# Reading a nanobody interface through its substitutions

A glutamate on one strand of the target met the starting nanobody in several ways at once: its backbone paired with CDR1, while its side chain formed a salt bridge with CDR2. The target was a DUF2969 domain-containing protein from Carnobacteriaceae, and the binder's CDR3 followed that same strand and reached across to a helix. All structures and binding outcomes here are computed predictions, and none came from an assay.

Target sequence: MGKRNKQIEVEINETKKNTADYTELELVVRKKVIGKIMQKADGPISVEFKTGKKRTARSIDEGIQLIIEDYNLHDE

Starting nanobody: EVQLVESGGGVVQPGGSLRLSCAASGFTLSGKILYWYRQAAGIERELIASIRHTGRTKYADSVKGRFTISRDNSENTMYLQMNSLRAEDTGLYYCVKLSVIIDDGGYRRYVWGQGTLVTVSS

Numbering is sequential along each chain, with no antibody scheme, which makes that glutamate target E14. All substitutions were in the binder. Each trial was built on the running best, initially the starting design.

## Trial 1: G31T + S99N + R109T

Following G31T + S99N + R109T, predicted binding was far worse than the starting design's. Binder G31 had paired with the backbone of target E14, S99 had hydrogen-bonded to target E9 and V10, and R109 had formed a salt bridge with target D61. The variant could not be placed reliably, so the loss could not be traced to any one change.

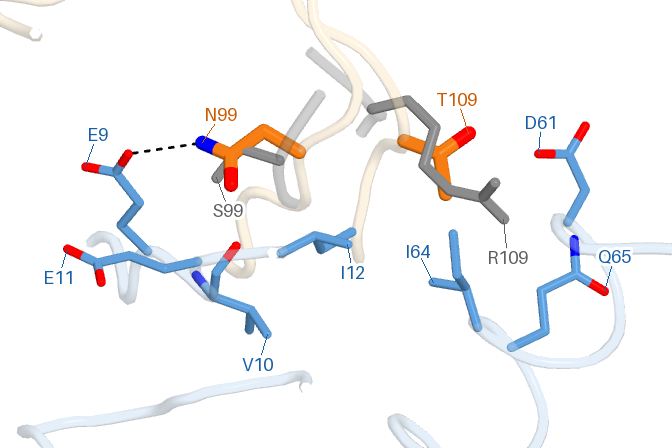
S99N and R109T near target E9, V10, D61 and I64, with old side chains gray, new ones orange and target residues blue. Throughout, dashed lines are the polar contacts of just the one model drawn; the discussion ignores those that don't recur across predictions.

## Trial 2: K32N

Our model estimated that K32N greatly diminished binding. In CDR1, K32 had rested against target N13 and hydrogen-bonded to it. Asparagine is shorter and uncharged, so reach or charge may have mattered, though no dependable structure emerged to show it.

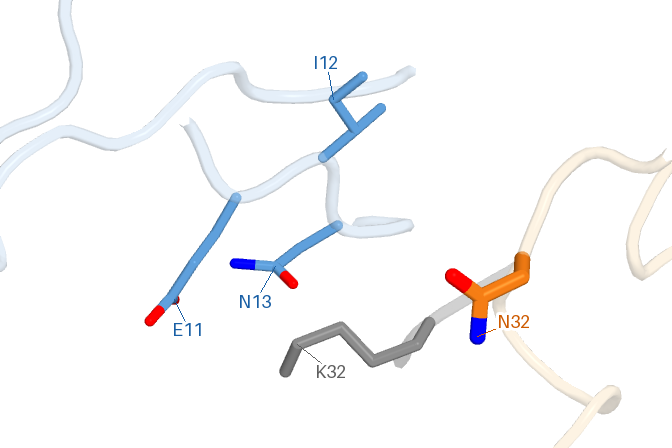
K32N beside target E11, I12 and N13.

## Trial 3: T54Q

For the T54Q variant, expected binding was on par with the running best's. This CDR2 position traded packing against target N18 and T19 for a hydrogen bond to the N18 backbone. Binder L98 and V100 also gained contact with the target helix, to no evident benefit, and the starting design stayed.

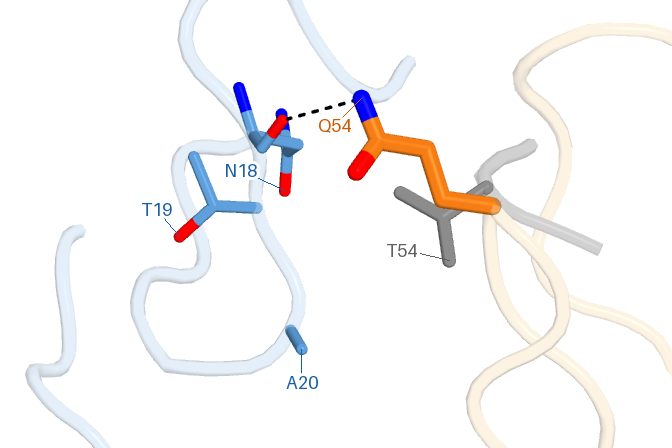
T54Q beside target N18, T19 and A20.

## Trial 4: G31R

In this model, G31R appeared to leave the binder better at binding the target. Arginine kept the CDR1 backbone hydrogen bond to target E14 and added packing against target E14 and K16. That extra surface, which glycine cannot offer, probably outweighed the nearby like charge of K16. Binder V100 also gained contact with target I68. This variant became the running best.

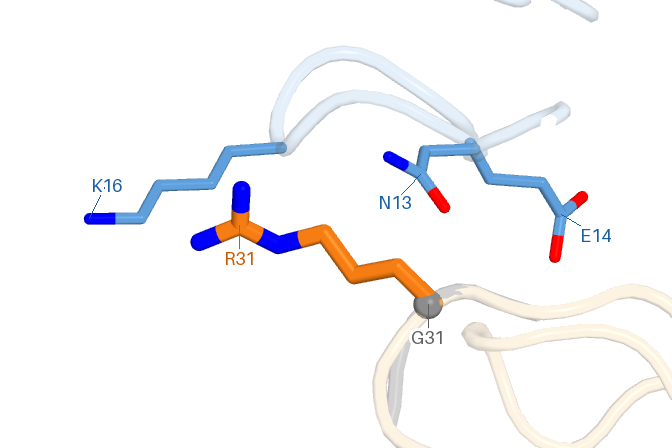
G31R beside target N13, E14 and K16.

## Trial 5: S99D + I101G + D104A

With S99D + I101G + D104A, the binder was predicted to hold the target far less tightly. No trustworthy arrangement was found. Aspartate at 99 may have repelled serine's former partner, target E9, while glycine removed the side chain that had covered target Q7 and E9. Binder D104 had no consistent contact to lose.

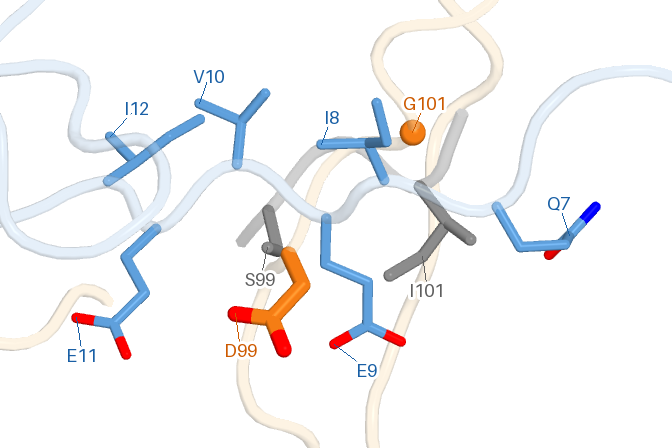
S99D and I101G along target Q7 to I12.

## Trial 6: K32A

Set against the running best, K32A was computed to bind far worse. Alanine lost the hydrogen bond and packing with target N13 and only grazed target I12. Binder R31 also stopped packing against target E14. Together with K32N, this suggested a need for lysine's length, its charge or both.

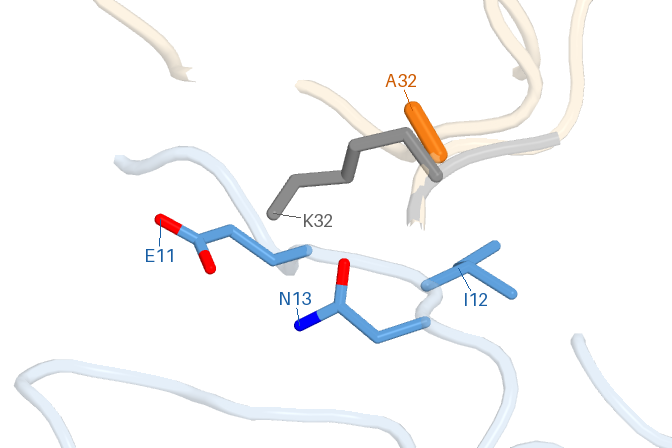
K32A beside target E11, I12 and N13.

## Trial 7: S99L + V100R + R109Y

Following S99L + V100R + R109Y, modelled binding fell far below the running best's. The variant had no reliable placement. Leucine could not supply serine's side-chain hydrogen bonds, nor tyrosine the salt bridge to target D61, and arginine put a charge where valine had met target V10 and I68. Any of these could have contributed.

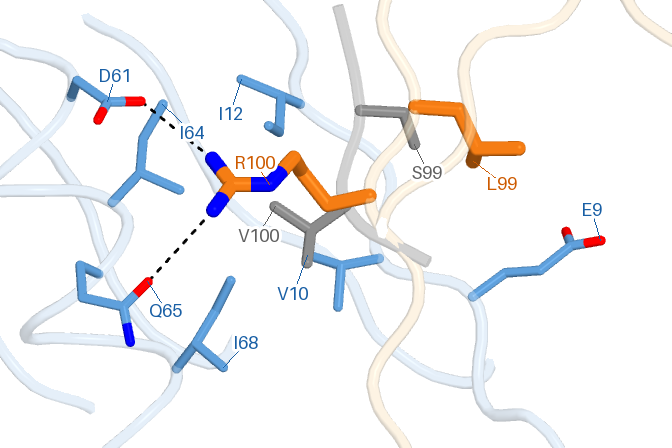
V100R and S99L near target E9, V10 and I68.

## Trial 8: I33Y

Our model estimated that I33Y sharply reduced binding. In CDR1, isoleucine had lain against target E14 and L25, whereas tyrosine met target L25 and I60. Binder V100 also lost contact with target I68, hinting that the ring was too bulky to fit without disturbing other parts of the interface.

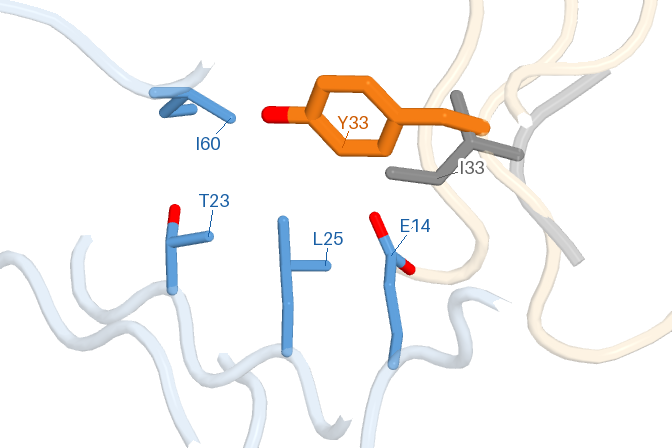
I33Y among target E14, T23, L25 and I60.

## Trial 9: I101L

For the I101L variant, predicted binding matched the running best's. Leucine lay across target Q7 and E9 as isoleucine had, so this CDR3 position seemed indifferent to where the side chain branched. The substitution was not carried forward.

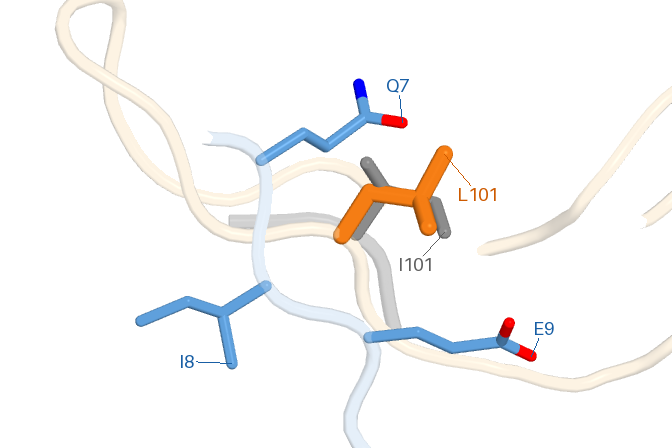
I101L beside target Q7, I8 and E9.

## Trial 10: I33L + T54S + S99A

In this model, I33L + T54S + S99A made the nanobody a better binder. Leucine at 33 kept target L25 and exchanged target E14 for I12, a more hydrophobic neighbor. Serine at 54 made no lasting contact, and alanine at 99 gave up hydrogen bonds to target E9 and V10 and simply rested against E9.

Better nonpolar packing may have paid for the lost bonds, but no substitution could be credited alone. All three joined G31R in the running best.

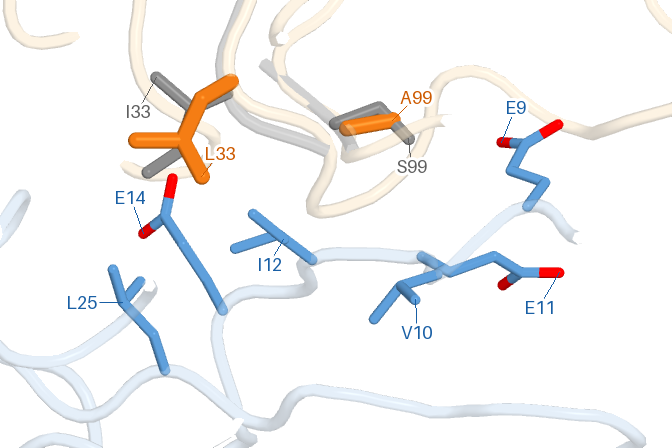
S99A and I33L near target E9, V10, I12 and L25.

## Trial 11: L33I + H53I + A99S

With L33I + H53I + A99S, the modelled binder appeared to bind less tightly. The two reversions restored the earlier contacts at 33 and 99. In CDR2, I53 kept a backbone hydrogen bond to target E14 and packed against target E14 and N18, while binder R31 lost its bond to the target T15 backbone. Regaining serine's hydrogen bonds was evidently not enough in this combination.

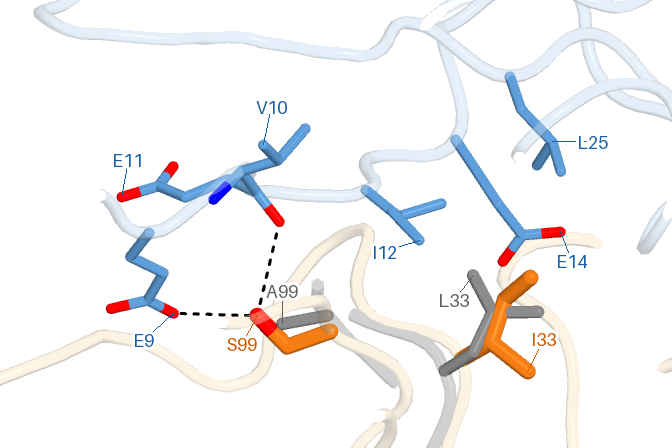
A99S and L33I near target E9, V10, E14 and L25.

## Trial 12: R109W

Compared with the running best, R109W came out ahead in predicted binding. This CDR3 arginine had formed a salt bridge and a hydrogen bond with target D61 and leaned on target I64. Tryptophan packed against both, and binder I102 gained target I68, although V100 stopped packing against target V10. Covering the helix with a broad ring seemed worth more than an ion pair. R109W entered the running best.

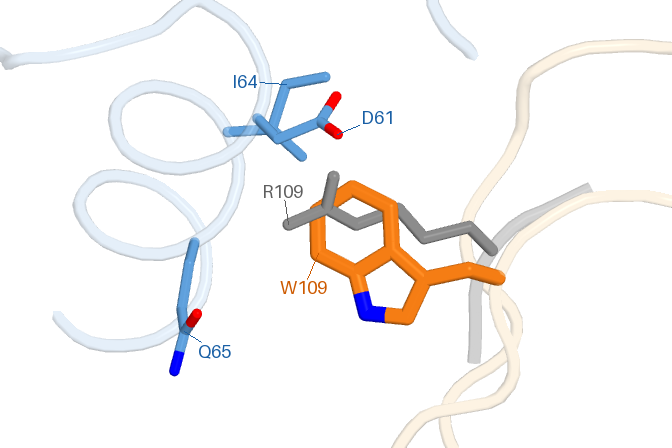
R109W beside target D61, I64 and Q65.

## Trial 13: V100T

Following V100T, the target was predicted to be bound far more weakly. Threonine kept the backbone bond to target V10 and touched target V10 and I68, but binder I102 lost target I68, and W109 moved from target D61 to Q65. Threonine is shaped much like valine, so placing a hydroxyl among hydrophobic residues was a likely cost.

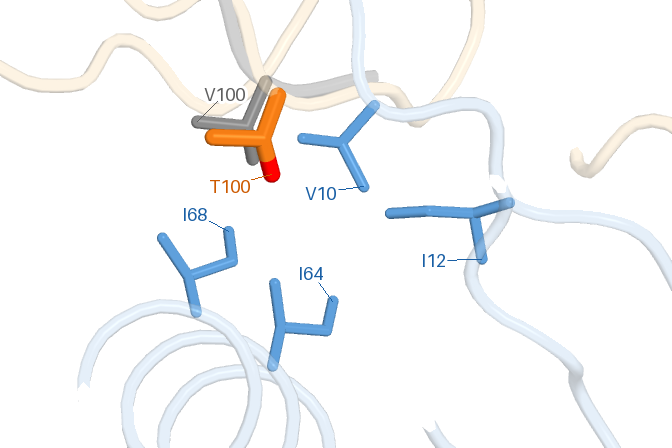
V100T among target V10, I12, I64 and I68.

## Trial 14: V100T + Y107N + Y110R

Our model estimated a large loss of binding for V100T + Y107N + Y110R. In CDR3, Y107 had packed against target I68 and hydrogen-bonded to target N72, while Y110 had only brushed target D61. The new contacts could not be resolved. Since V100T was damaging alone, the trial said little about either tyrosine.

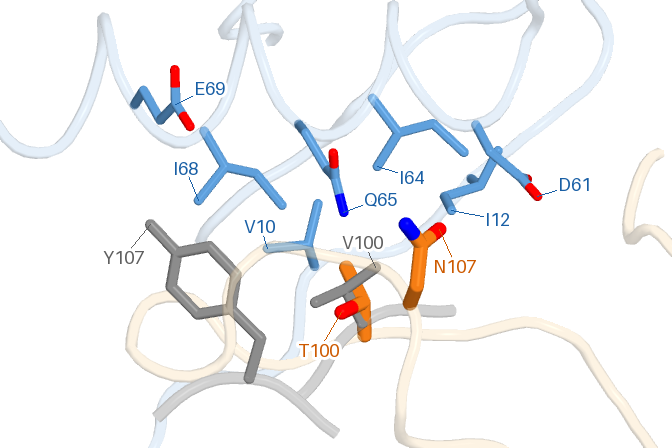
V100T and Y107N near target V10, Q65, I68 and E69.

## Trial 15: K32A + H53I + W109F

For K32A + H53I + W109F, expected binding was much weaker than the running best's. Alanine abandoned lysine's hydrogen bond to target N13 and the salt bridge it by then made with target E11. Binder I53 made a backbone bond to target E14, and F109 met target I64 and Q65. K32A could have accounted for the drop, leaving the other two effects uncertain.

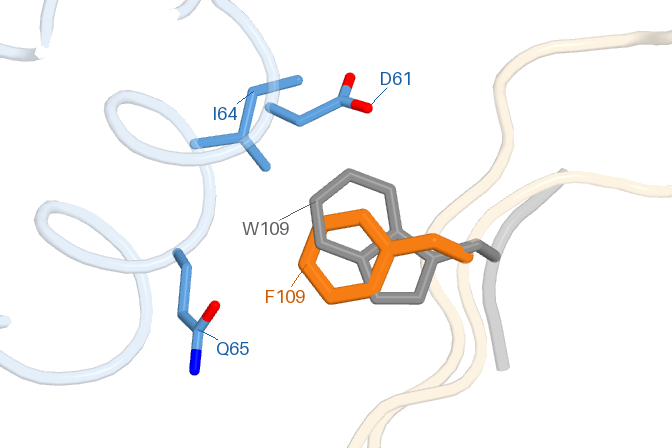
W109F beside target D61, I64 and Q65.

## Trial 16: D103M

In this model, D103M left the binder no better or worse at binding. The CDR3 aspartate had only skimmed target K6 and Q7. Methionine settled against target Q7, but contact with this polar loop apparently added little, and it was not kept.

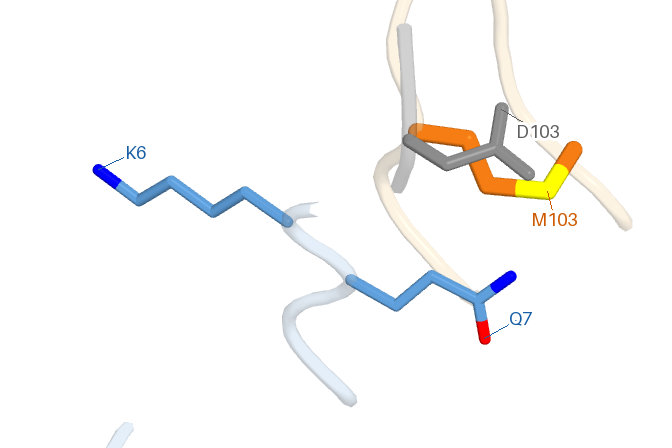
D103M beside target K6 and Q7.

## Trial 17: D103S

With D103S, the binder was predicted to bind about as tightly as before. Serine made only glancing contact with target Q7, and binder R56 lost its hydrogen bond to the target A20 backbone. Position 103 seemed tolerant in both size and charge. The running best was unchanged.

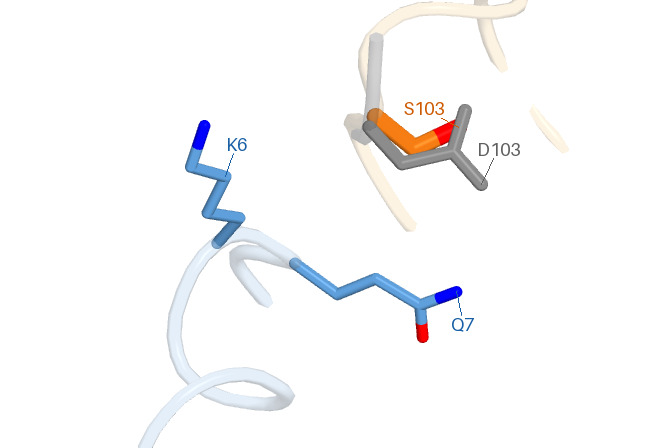
D103S beside target K6 and Q7.

## Trial 18: A99Y + V100W + W109R

Against the running best, A99Y + V100W + W109R was far worse in computed binding. Tyrosine stayed on target E9 and tryptophan reached target V10, I12, I64 and I68, but R109 found no stable partner. The binder shifted, pulling K32 from target E11 and N13 and L33 from target I12. The added bulk may have pried it away from these anchors.

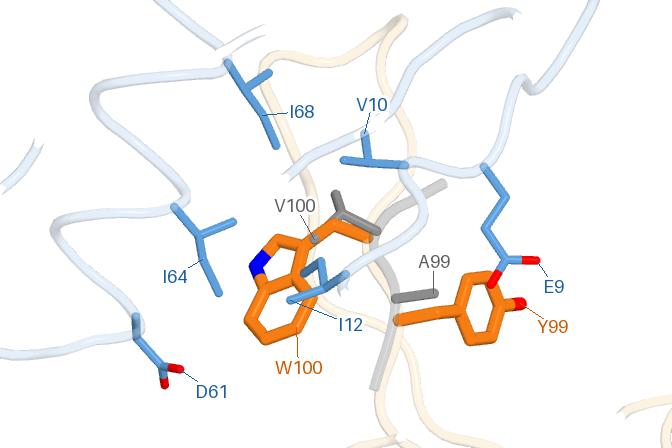
V100W and A99Y near target E9, V10, I12, I64 and I68.

## Trial 19: L33D

Following L33D, predicted binding was far poorer than the running best's. Leucine had nestled against target I12 and L25. The variant gave no dependable structure, but stripping water from a carboxylate to seat it between those nonpolar residues would plausibly be costly.

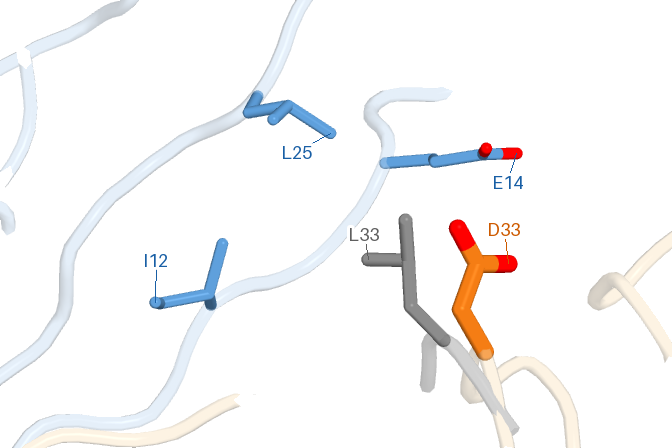
L33D beside target I12, E14 and L25.

## The design with G31R + I33L + T54S + S99A + R109W

The best design overall came from trial 12, and its predicted binding was far better than the starting design's.

Final nanobody: EVQLVESGGGVVQPGGSLRLSCAASGFTLSRKLLYWYRQAAGIERELIASIRHSGRTKYADSVKGRFTISRDNSENTMYLQMNSLRAEDTGLYYCVKLAVIIDDGGYRWYVWGQGTLVTVSS

Its interface was modelled with confidence. Binder R31, V100 and I102 paired their backbones with target E14, V10 and I8, respectively, while CDR3 side chains covered the target helix.

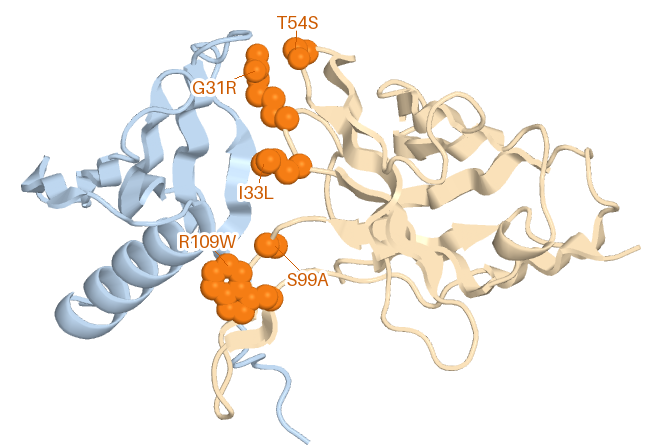
The whole final complex, with the target pale blue, the binder pale orange and side chains that differ from the start as orange spheres.

## What this target wants from a binder

The predictions favored backbone pairing along the target strand, supported by hydrophobic side chains of moderate size: leucine at binder position 33 against target I12 and L25, and valine at 100 against target I68. Larger residues were favored at 31, where arginine lay over target E14 and K16, and at 109, where tryptophan covered target D61 and I64.

They also favored keeping lysine at binder position 32, facing target E11 and N13. Binder R52 and K97 formed salt bridges with target E14 and E9, though neither was varied. Small residues at 99 appeared in every running best, but that position was changed only in combinations. Positions 54, 101 and 103 tolerated the replacements tried.

The changes to avoid, on these predictions, were a shorter neutral residue at 32, an acid or a large ring at 33, and a polar group at 100. Adding bulk at 99 and 100 together also looked risky, even when it created new contacts.